Side-chain replacements in a minibinder against a DUF6916 protein

The target was a DUF6916 domain-containing protein from Roseobacteraceae.

Target sequence: MDIATLTPEQFEPLIGQPVSVATSQGELALTVVSVAPHSGDSRPDAAVRTGFTVTLSGPQSPMLEQGAWEITLPGVGAAALFLSPFDQTDTATRYEIIFN

Starting binder sequence: DKEIEKIVKKVKDFFKKNYGKEAEIVLAQTNIGNSSPEDLQYSLFLLLLVALKVKSIEMYRKVREKVKERFGGMTKLEILKSVLDLFEELKKEQ

Backbone model:
């Protein structure tokens, strides 16, 4: 899978669905929560990929530290992606993956 | 623009040299060469997370806010020049 060419349209069908993260303790499932384009905008004539952020939710524990993790996206493929926890509640940890 | 391309290459080379595999993954996830000024800020945010070895949610949020504060309203060229200075400073403190 070529991460430089991933699109928000590849992630949109996964909203509400689990993706698998390979850890030293086995696989951890994260649920895709949203796919949000940056700037919320159109680039009328631009041929350049619009940036976007994928938000994911997982169990409160374990929390995956920020870094590159091997993630399997059903129907898309697997790759190492830079994943960052940005919020944690009593019940969940949320992560972002940012693409441009 | 050739000046932008030269600085982009310097930024990419600096990150690959100093931060290894994680920098290469972030550079593949992002496109600092063809980005708008806003998208460039997201790319630099991720590169700063790598450089500072951010481990906590609190620090993640502080870095994100600082990027918006420092680079908001800047042109692409201004941001790229400023980022090289910032990263050279970070290297000295390591």
């Amino acid at each position: 899978m070529d991460i430089a060419t991933l699109t928000p349209e590849q992630f949109e069908p996964l909203i509400g669905q689990p993706v698998s993260v390979a850890t030293s303790q086995g696989e951890l499932a994260l649920t895709v929560v949203s796919v949000a384009p940056h700037s919320g905008d159109s680039r009328p004539d631009a041929a350049v990929r619009t940036g976007f952020t994928v938000t994911l939710s997982g169990p409160q524990s374990p929390m995956l530290e920020q870094g590159a993790w091997e993630i399997t996206l059903p129907g898309v493929g697997a790759a190492a992606l830079f994943l960052s926890p940005f919020d944690q509640t009593d019940t969940a940890t949320r992560y972002e993956i940012i693409f441009n | 623009d050739k000046e932008i391309e030269k600085i982009v290459k310097k930024v990419k080379d600096f990150f690959k040299k100093n931060y290894g595999k994680e920098a290469e993954i972030v550079l593949a996830q992002t496109n600092i060469g063809n980005s708008s000024p806003e998208d460039l800020q997201y790319s630099l945010f991720l590169l700063l997370l790598v450089a500072l070895k951010v481990k906590s949610i609190e620090m993640y949020r502080k870095v994100r806010e600082k990027v918006k504060e420092r680079f908001g309203g800047m042109t692409k060229l201004e941001i790229l020049k400023s980022v090289l200075d910032l990263f050279e400073e970070l290297k000295k403190e390591q």

All structures and changes in binding were computed predictions, not laboratory measurements.

Step 1. The binder received methionine in place of Glu38 and isoleucine in place of Arg61. Glu38, in helix 3, had hydrogen-bonded to target Ser39, while Arg61, in helix 4, had bonded to the backbone of target Phe86 and formed a salt bridge with neighbouring Asp87. The variant was predicted to bind about as well as the starting design and was not kept. Both new side chains only grazed the target, suggesting that the lost polar links had contributed little.

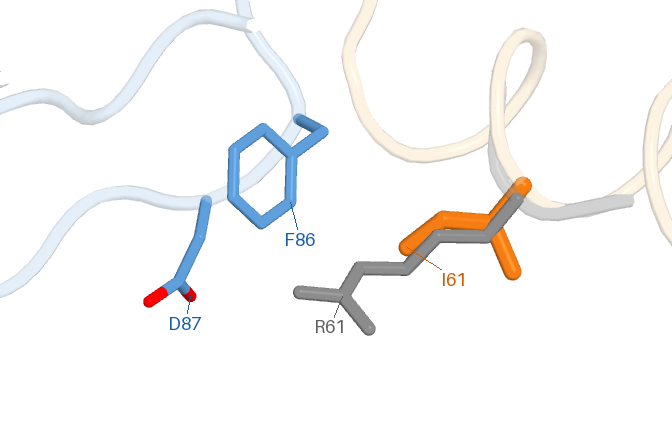
Isoleucine (orange) in place of binder Arg61 (gray), with target Phe86 and Asp87 in blue. In every panel, a dashed line is a polar contact in that particular model; some don't hold up in repeat predictions, and the text doesn't count them.

Step 2. Glutamine was put in place of Ala28, aspartate in place of Tyr42 and tyrosine in place of Phe45. Ala28, in helix 2, had touched target Ile3; both helix 3 aromatics had rested on target Ile98, and Tyr42 also on target His38. The modelled interaction was essentially unaffected, and the starting design stood. Gln28 and Asp42 still met target Ile3 and Ile98 respectively, while Tyr45 only brushed target Glu96 and binder Tyr60 lost contacts. Neither original aromatic seemed essential, although opposing effects may have cancelled.

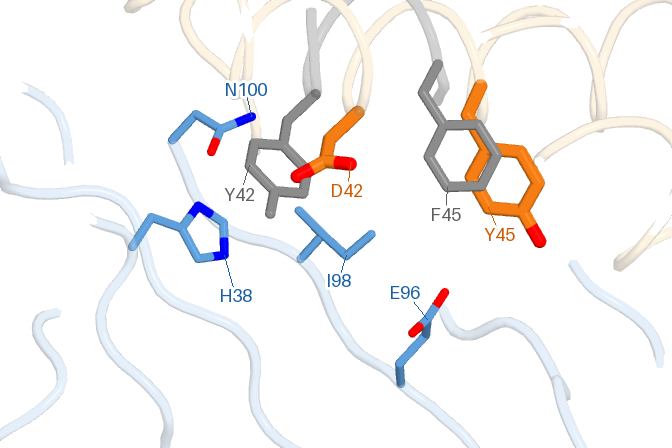
Aspartate in place of binder Tyr42 and tyrosine in place of Phe45, with target His38, Glu96 and Ile98.

Step 3. Aspartate in place of Tyr42 was next paired with glycine in place of Lys53, a loop residue without lasting target contact. Predicted binding proved superior to that of the starting design, and both replacements were carried forward. Asp42 only skimmed target His38, Ile98 and Asn100, and binder Phe45 came away from Ile98. These contacts did not explain the gain. Glycine may have eased the turn of the loop, but it was never tested alone.

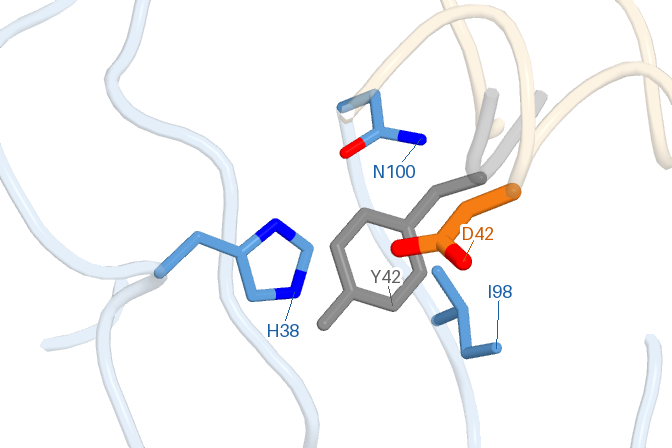
Aspartate in place of binder Tyr42, with target His38, Ile98 and Asn100.

Step 4. The binder took arginine in place of Lys21, alanine in place of Glu22 and arginine in place of Tyr60. In helix 2, Lys21 had lacked a stable partner and Glu22 had bonded to the backbone of target Ala68. Tyr60, in helix 4, had lain against target Ser84, Phe86 and Glu96, hydrogen-bonding to the last. Computed affinity stood above that of the best design so far, and all three were kept. Arg60 formed a salt bridge with target Glu96 and hydrogen bonds to Ser84 and the Pro85 backbone, while still touching Phe86. Arg21 barely reached the target and Ala22 made no lasting contact, so the new charge pair was the likeliest cause, though not an isolated one.

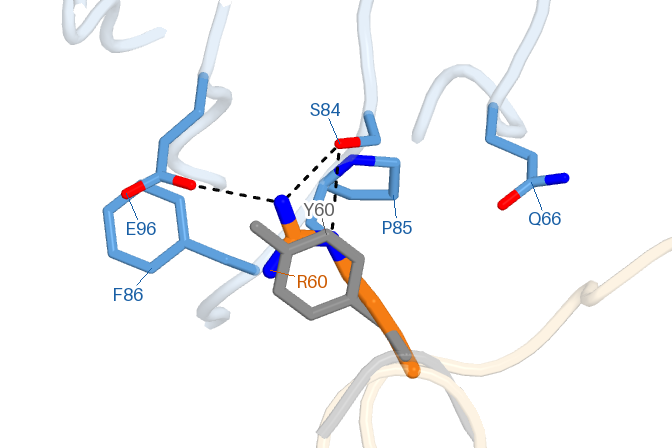
Arginine in place of binder Tyr60, with target Ser84, Pro85, Phe86 and Glu96.

Step 5. Threonine went in place of Asn34, a loop residue touching target Val48, and glutamine in place of Val50, which had sat in helix 3 against target Phe82. Predicted binding was sharply down, and the pair was dropped. Both new residues kept those partners, but binder Gln29 lost target Leu81 and binder Ile57 lost target Met63. A polar amide was probably a poor substitute for valine beside an aromatic ring, where it would have to shed water.

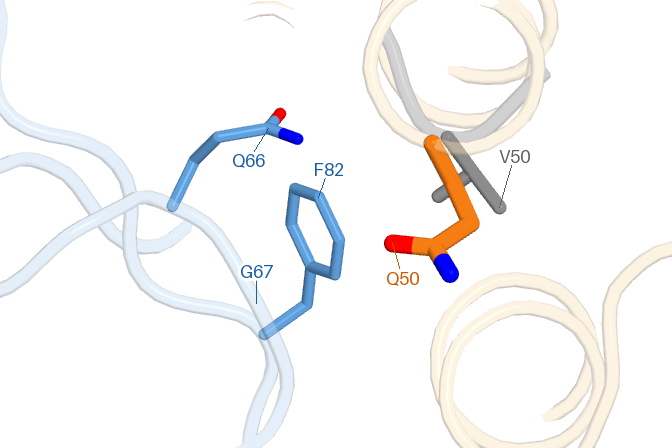
Glutamine in place of binder Val50, with target Gln66, Gly67 and Phe82.

Step 6. Glutamine in place of Val50 was combined with methionine in place of Ile25 and tyrosine in place of Gly53. Ile25, in helix 2, had covered target Ala80, Leu81 and Phe82, while Gly53 had grazed target Gln66. This binder was expected to bind far worse than the best design so far and was discarded. Met25 lay on target Ala68 and Ala80, Gln50 bonded to target Gln66, and Tyr53 found no stable partner. Binder positions 25, 49 and 50 all lost their packing against target Phe82, a plausible cause, although losing the loop glycine may also have mattered.

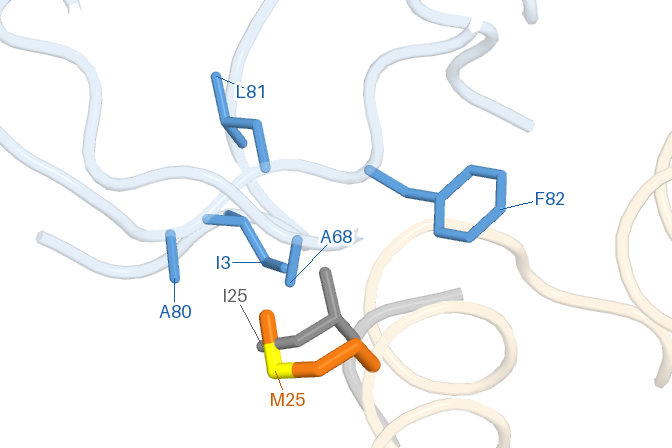
Methionine in place of binder Ile25, with target Ala68, Ala80, Leu81 and Phe82.

Step 7. Glutamine in place of Ala28, beside target Ile3, returned together with asparagine in place of binder Ser82, a helix 5 residue with no regular target contact. The modelled interaction was favoured over that of the best design so far, and both were retained. Gln28 touched Ile3 as alanine had, and Asn82 stayed out of contact. The interface offered no clear explanation, particularly as Gln28 had been part of the neutral step 2.

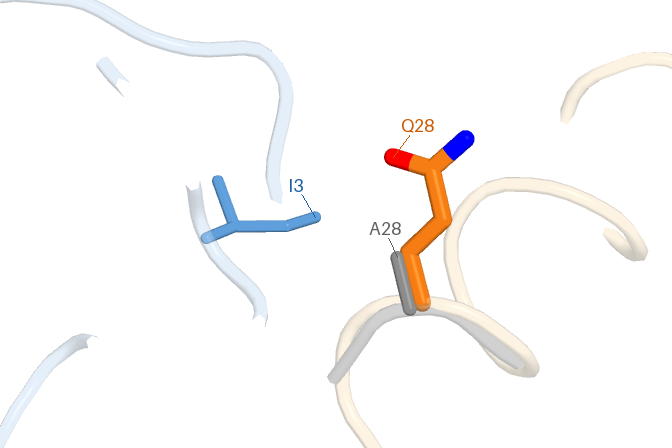
Glutamine in place of binder Ala28, with target Ile3.

Step 8. Tryptophan was tried in place of Gln28, next to target Ile3, with arginine in place of Ile57. From helix 4, Ile57 had nestled among target Met63, Pro85, Phe86, Asp87 and Gln88. Set against the best design so far, predicted binding was greatly inferior, and neither was kept. Arg57 retained only Phe86, and Trp28 merely brushed target Ile3, Ala4 and Arg49. A long, charged chain probably could not fill the niche that isoleucine had occupied, though the bulky tryptophan may have shared responsibility.

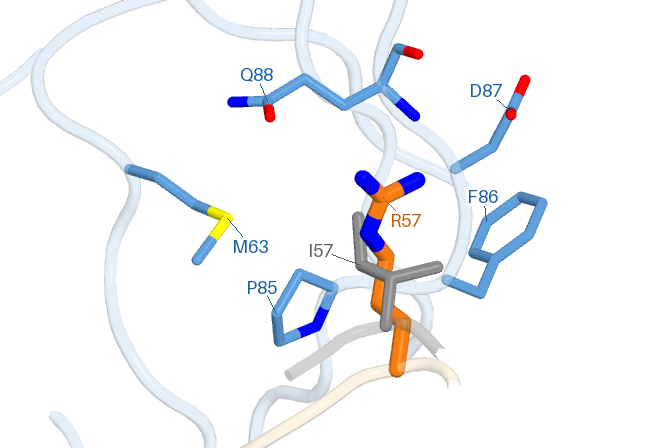
Arginine in place of binder Ile57, with target Met63, Pro85, Phe86, Asp87 and Gln88.

Step 9. Leucine in place of Ile57, in the same niche, accompanied tyrosine in place of Thr30, a loop residue resting on target Asn100. Computed affinity fell far below that of the best design so far, which was retained. Leu57 lost only target Gln88, while Tyr30 spread over target Ile98, Phe99 and Asn100 and bonded to the Ile98 backbone. The contacts hardly accounted for so large a loss; the ring may have crowded the loop, or isoleucine's branching may have mattered.

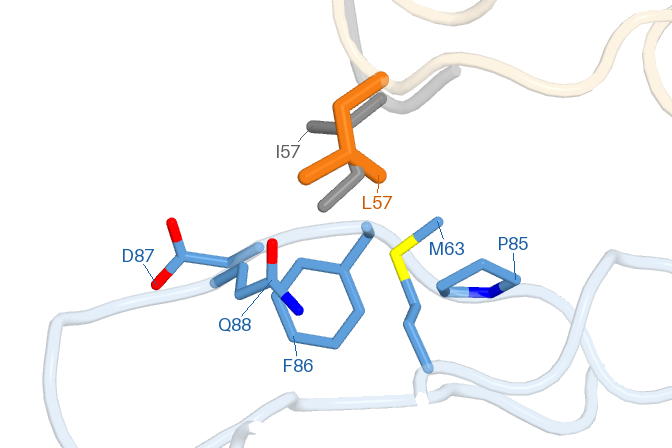
Leucine in place of binder Ile57, with target Met63, Pro85, Phe86, Asp87 and Gln88.

Step 10. The binder received glutamine in place of Asn31, tyrosine in place of Asp39 and threonine in place of Ser43. All three originals had hydrogen-bonded to target Asn100, the loop residue Asn31 backbone to backbone, and Asp39, in helix 3, had also bonded to target His38. Predicted binding was down, and the set was rejected. Tyr39 reached further, to target Asp41 and Gly51, and Thr43 preserved serine's bond, but Gln31 lost the backbone pairing. That loss, or added bulk around Asn100, may have outweighed the wider contact.

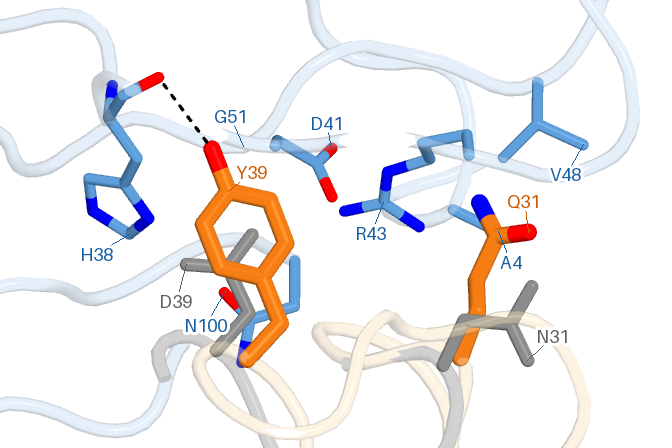
Tyrosine in place of binder Asp39 and glutamine in place of Asn31, with target His38, Asp41, Gly51 and Asn100.

Step 11. Leucine went in place of Ser43, the helix 3 partner of target Asn100, and methionine in place of Arg60, the partner of target Glu96. The variant was predicted to bind worse than the best design so far and was set aside. Leu43 scarcely met Asn100, and Met60 lay against target Gln66 and Pro85 without arginine's hydrogen bonds or salt bridge. Nonpolar side chains probably left polar target groups unsatisfied at one or both sites.

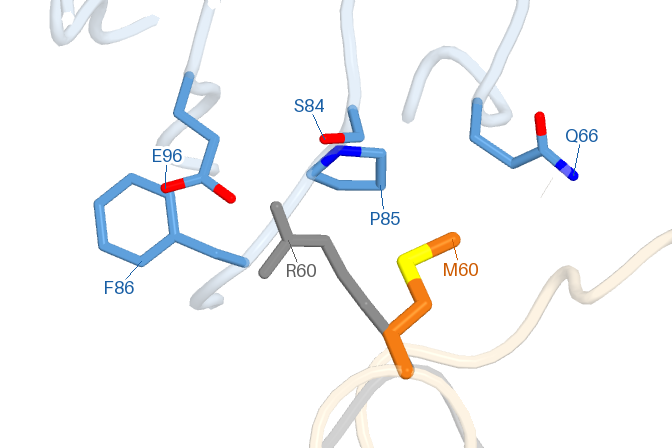
Methionine in place of binder Arg60, with target Gln66, Ser84, Pro85 and Glu96.

Step 12. Tyrosine was put in place of Lys21's successor, Arg21, which had just reached target Ala80, and asparagine in place of Lys55, a loop residue salt-bridged to target Glu65. The modelled interaction was largely unaffected, so the best design so far stood. Tyr21 settled on target Ala68 and Ala80, while Asn55 gave up the salt bridge. Either both contacts were minor or the new packing offset the lost charge pair.

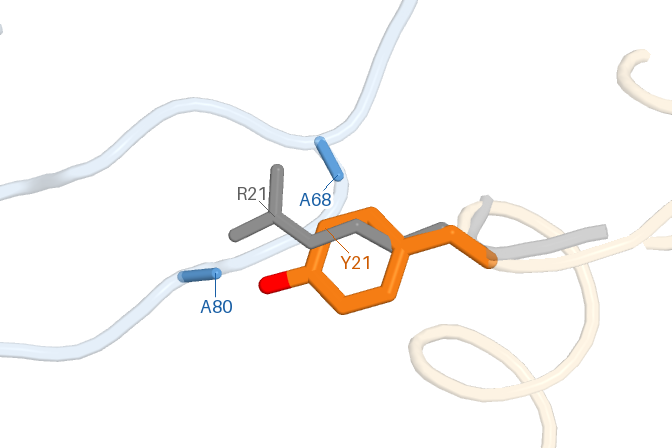
Tyrosine in place of binder Arg21, with target Ala68 and Ala80.

Step 13. Proline in place of Asn31 and serine in place of Asp39 altered two residues bonded to target Asn100, the latter also to target His38. Predicted binding was indistinguishable from that of the best design so far, and neither was adopted. Pro31 grazed Asn100 and Ser39 leaned on it, but their predecessors' hydrogen bonds disappeared, as did that of binder Ser43. These bonds seemed dispensable here, perhaps because binder Thr30 gained contact with target Ile98 and Phe99.

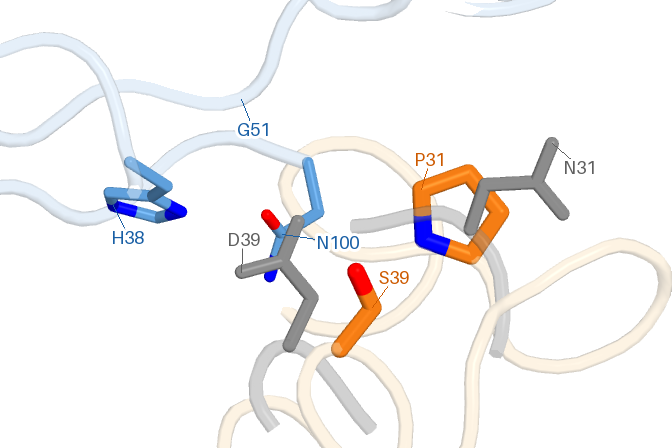
Serine in place of binder Asp39 and proline in place of Asn31, with target His38, Gly51 and Asn100.

Step 14. The binder took methionine in place of Gln28, which had touched target Ile3, and glutamine in place of Thr30, which had touched target Asn100. Computed affinity stood level with that of the best design so far, and the pair was not kept. Met28 stayed on Ile3, while Gln30 hydrogen-bonded to target Asn100 and the Ile98 backbone. The new bonds may only have repaid the cost of displacing water.

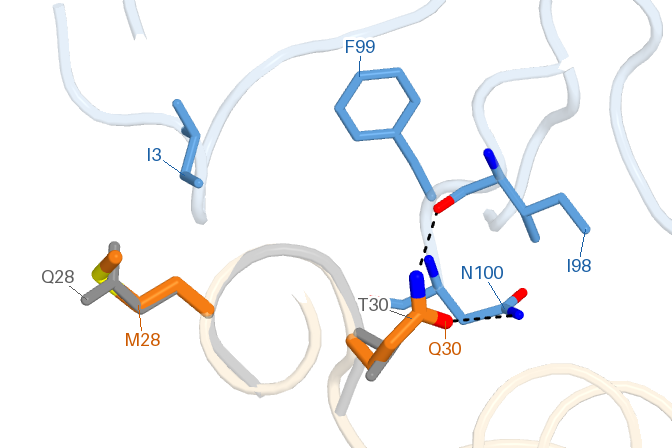
Glutamine in place of binder Thr30 and methionine in place of Gln28, with target Ile3, Ile98 and Asn100.

Step 15. Asparagine in place of Thr30 and tyrosine in place of Ser43 changed two more contacts of target Asn100. Predicted binding was steeply down, and the variant was discarded. Asn30 bonded to both the side chain and backbone of Asn100, whereas Tyr43 barely met it. Since an amide at position 30 had been tolerated in step 14, and loss of serine's bond in step 13, tyrosine's bulk was the likelier cause.

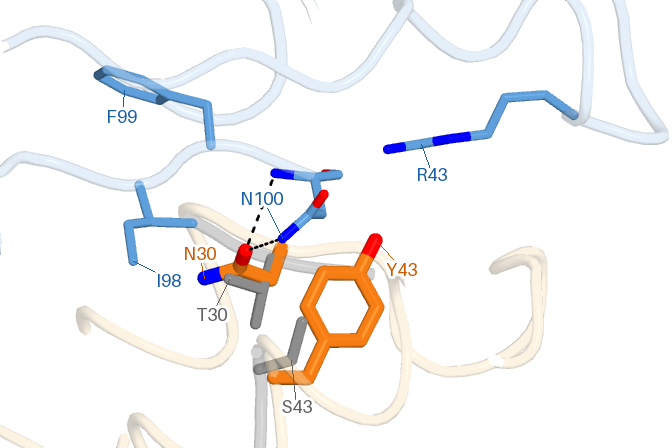
Asparagine in place of binder Thr30 and tyrosine in place of Ser43, with target Arg43, Ile98, Phe99 and Asn100.

Step 16. Helix 3 received asparagine in place of Asp39, the partner of target His38 and Asn100, and tyrosine in place of Leu49, whose backbone had bonded to target Gln66. The modelled interaction was disfavoured relative to the best design so far, and both were dropped. Asn39 added hydrogen bonds, including one to target Asp41, and Tyr49 added packing against target Gln66, Phe82 and Ser84. The richer contacts left the decline unexplained.

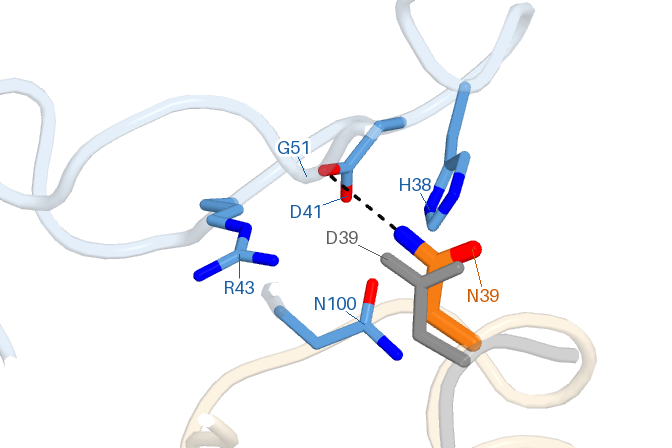
Asparagine in place of binder Asp39, with target His38, Asp41 and Asn100.

Step 17. Tyrosine was tried in place of Asn31, whose backbone had paired with target Asn100, with glutamate in place of Arg60, which had engaged target Ser84, Pro85, Phe86 and Glu96. Predicted binding was far inferior to that of the best design so far, and the variant was rejected. Tyr31 preserved the backbone pairing, but Glu60 lost arginine's contacts and brought a negative charge close to Glu96. Exchanging attraction for repulsion was the most plausible cause.

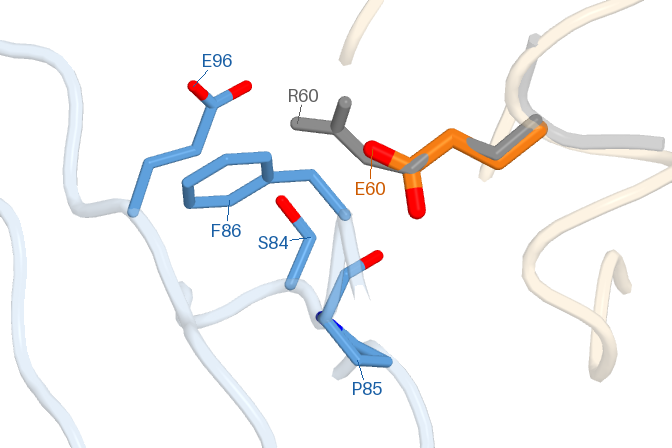
Glutamate in place of binder Arg60, with target Ser84, Pro85, Phe86 and Glu96.

The best design overall emerged from step 7 and carried Arg21, Ala22, Gln28, Asp42, Gly53, Arg60 and Asn82. It was predicted to bind far better than the starting design, with a confidently modelled interface.

Final binder sequence: DKEIEKIVKKVKDFFKKNYGRAAEIVLQQTNIGNSSPEDLQDSLFLLLLVALGVKSIEMRRKVREKVKERFGGMTKLEILKNVLDLFEELKKEQ

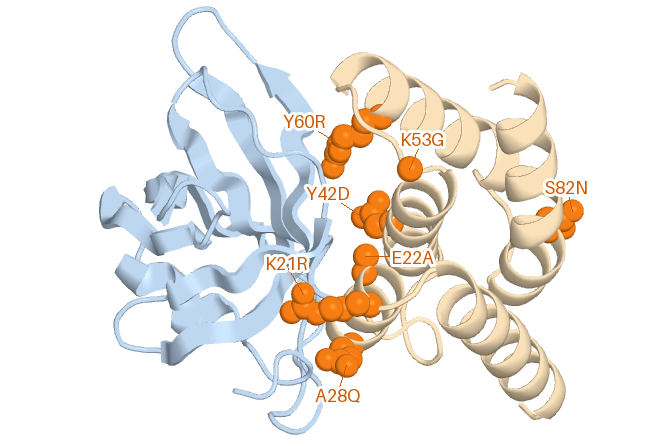
The final complex, with the target pale blue, the binder pale orange and side chains that differ from the start as orange spheres.

The predictions favoured compact hydrophobic side chains against the target's strands: binder Ile25, Val26, Leu46 and Val50 around target Phe82, and binder Ile57 beside target Met63, Pro85 and Phe86. They also favoured arginine at binder position 60, where it could pair with target Glu96 and donate hydrogen bonds to Ser84 and Pro85. Binder Gln29, never varied, bonded to the target backbone at Phe82 and Ile98, while the small polar binder residues Thr30, Asn31, Asp39 and Ser43 surrounded target Asn100 and tolerated some change.

Because replacements always came together, the features to avoid remained inferences. Predicted binding fell whenever the binder had glutamine at position 50, arginine or leucine at 57, methionine or glutamate at 60, or a residue larger than serine at 43. Extra contacts were no reliable guide, and tyrosines that widened the interface at positions 30, 39 and 49 all belonged to designs predicted to bind less well.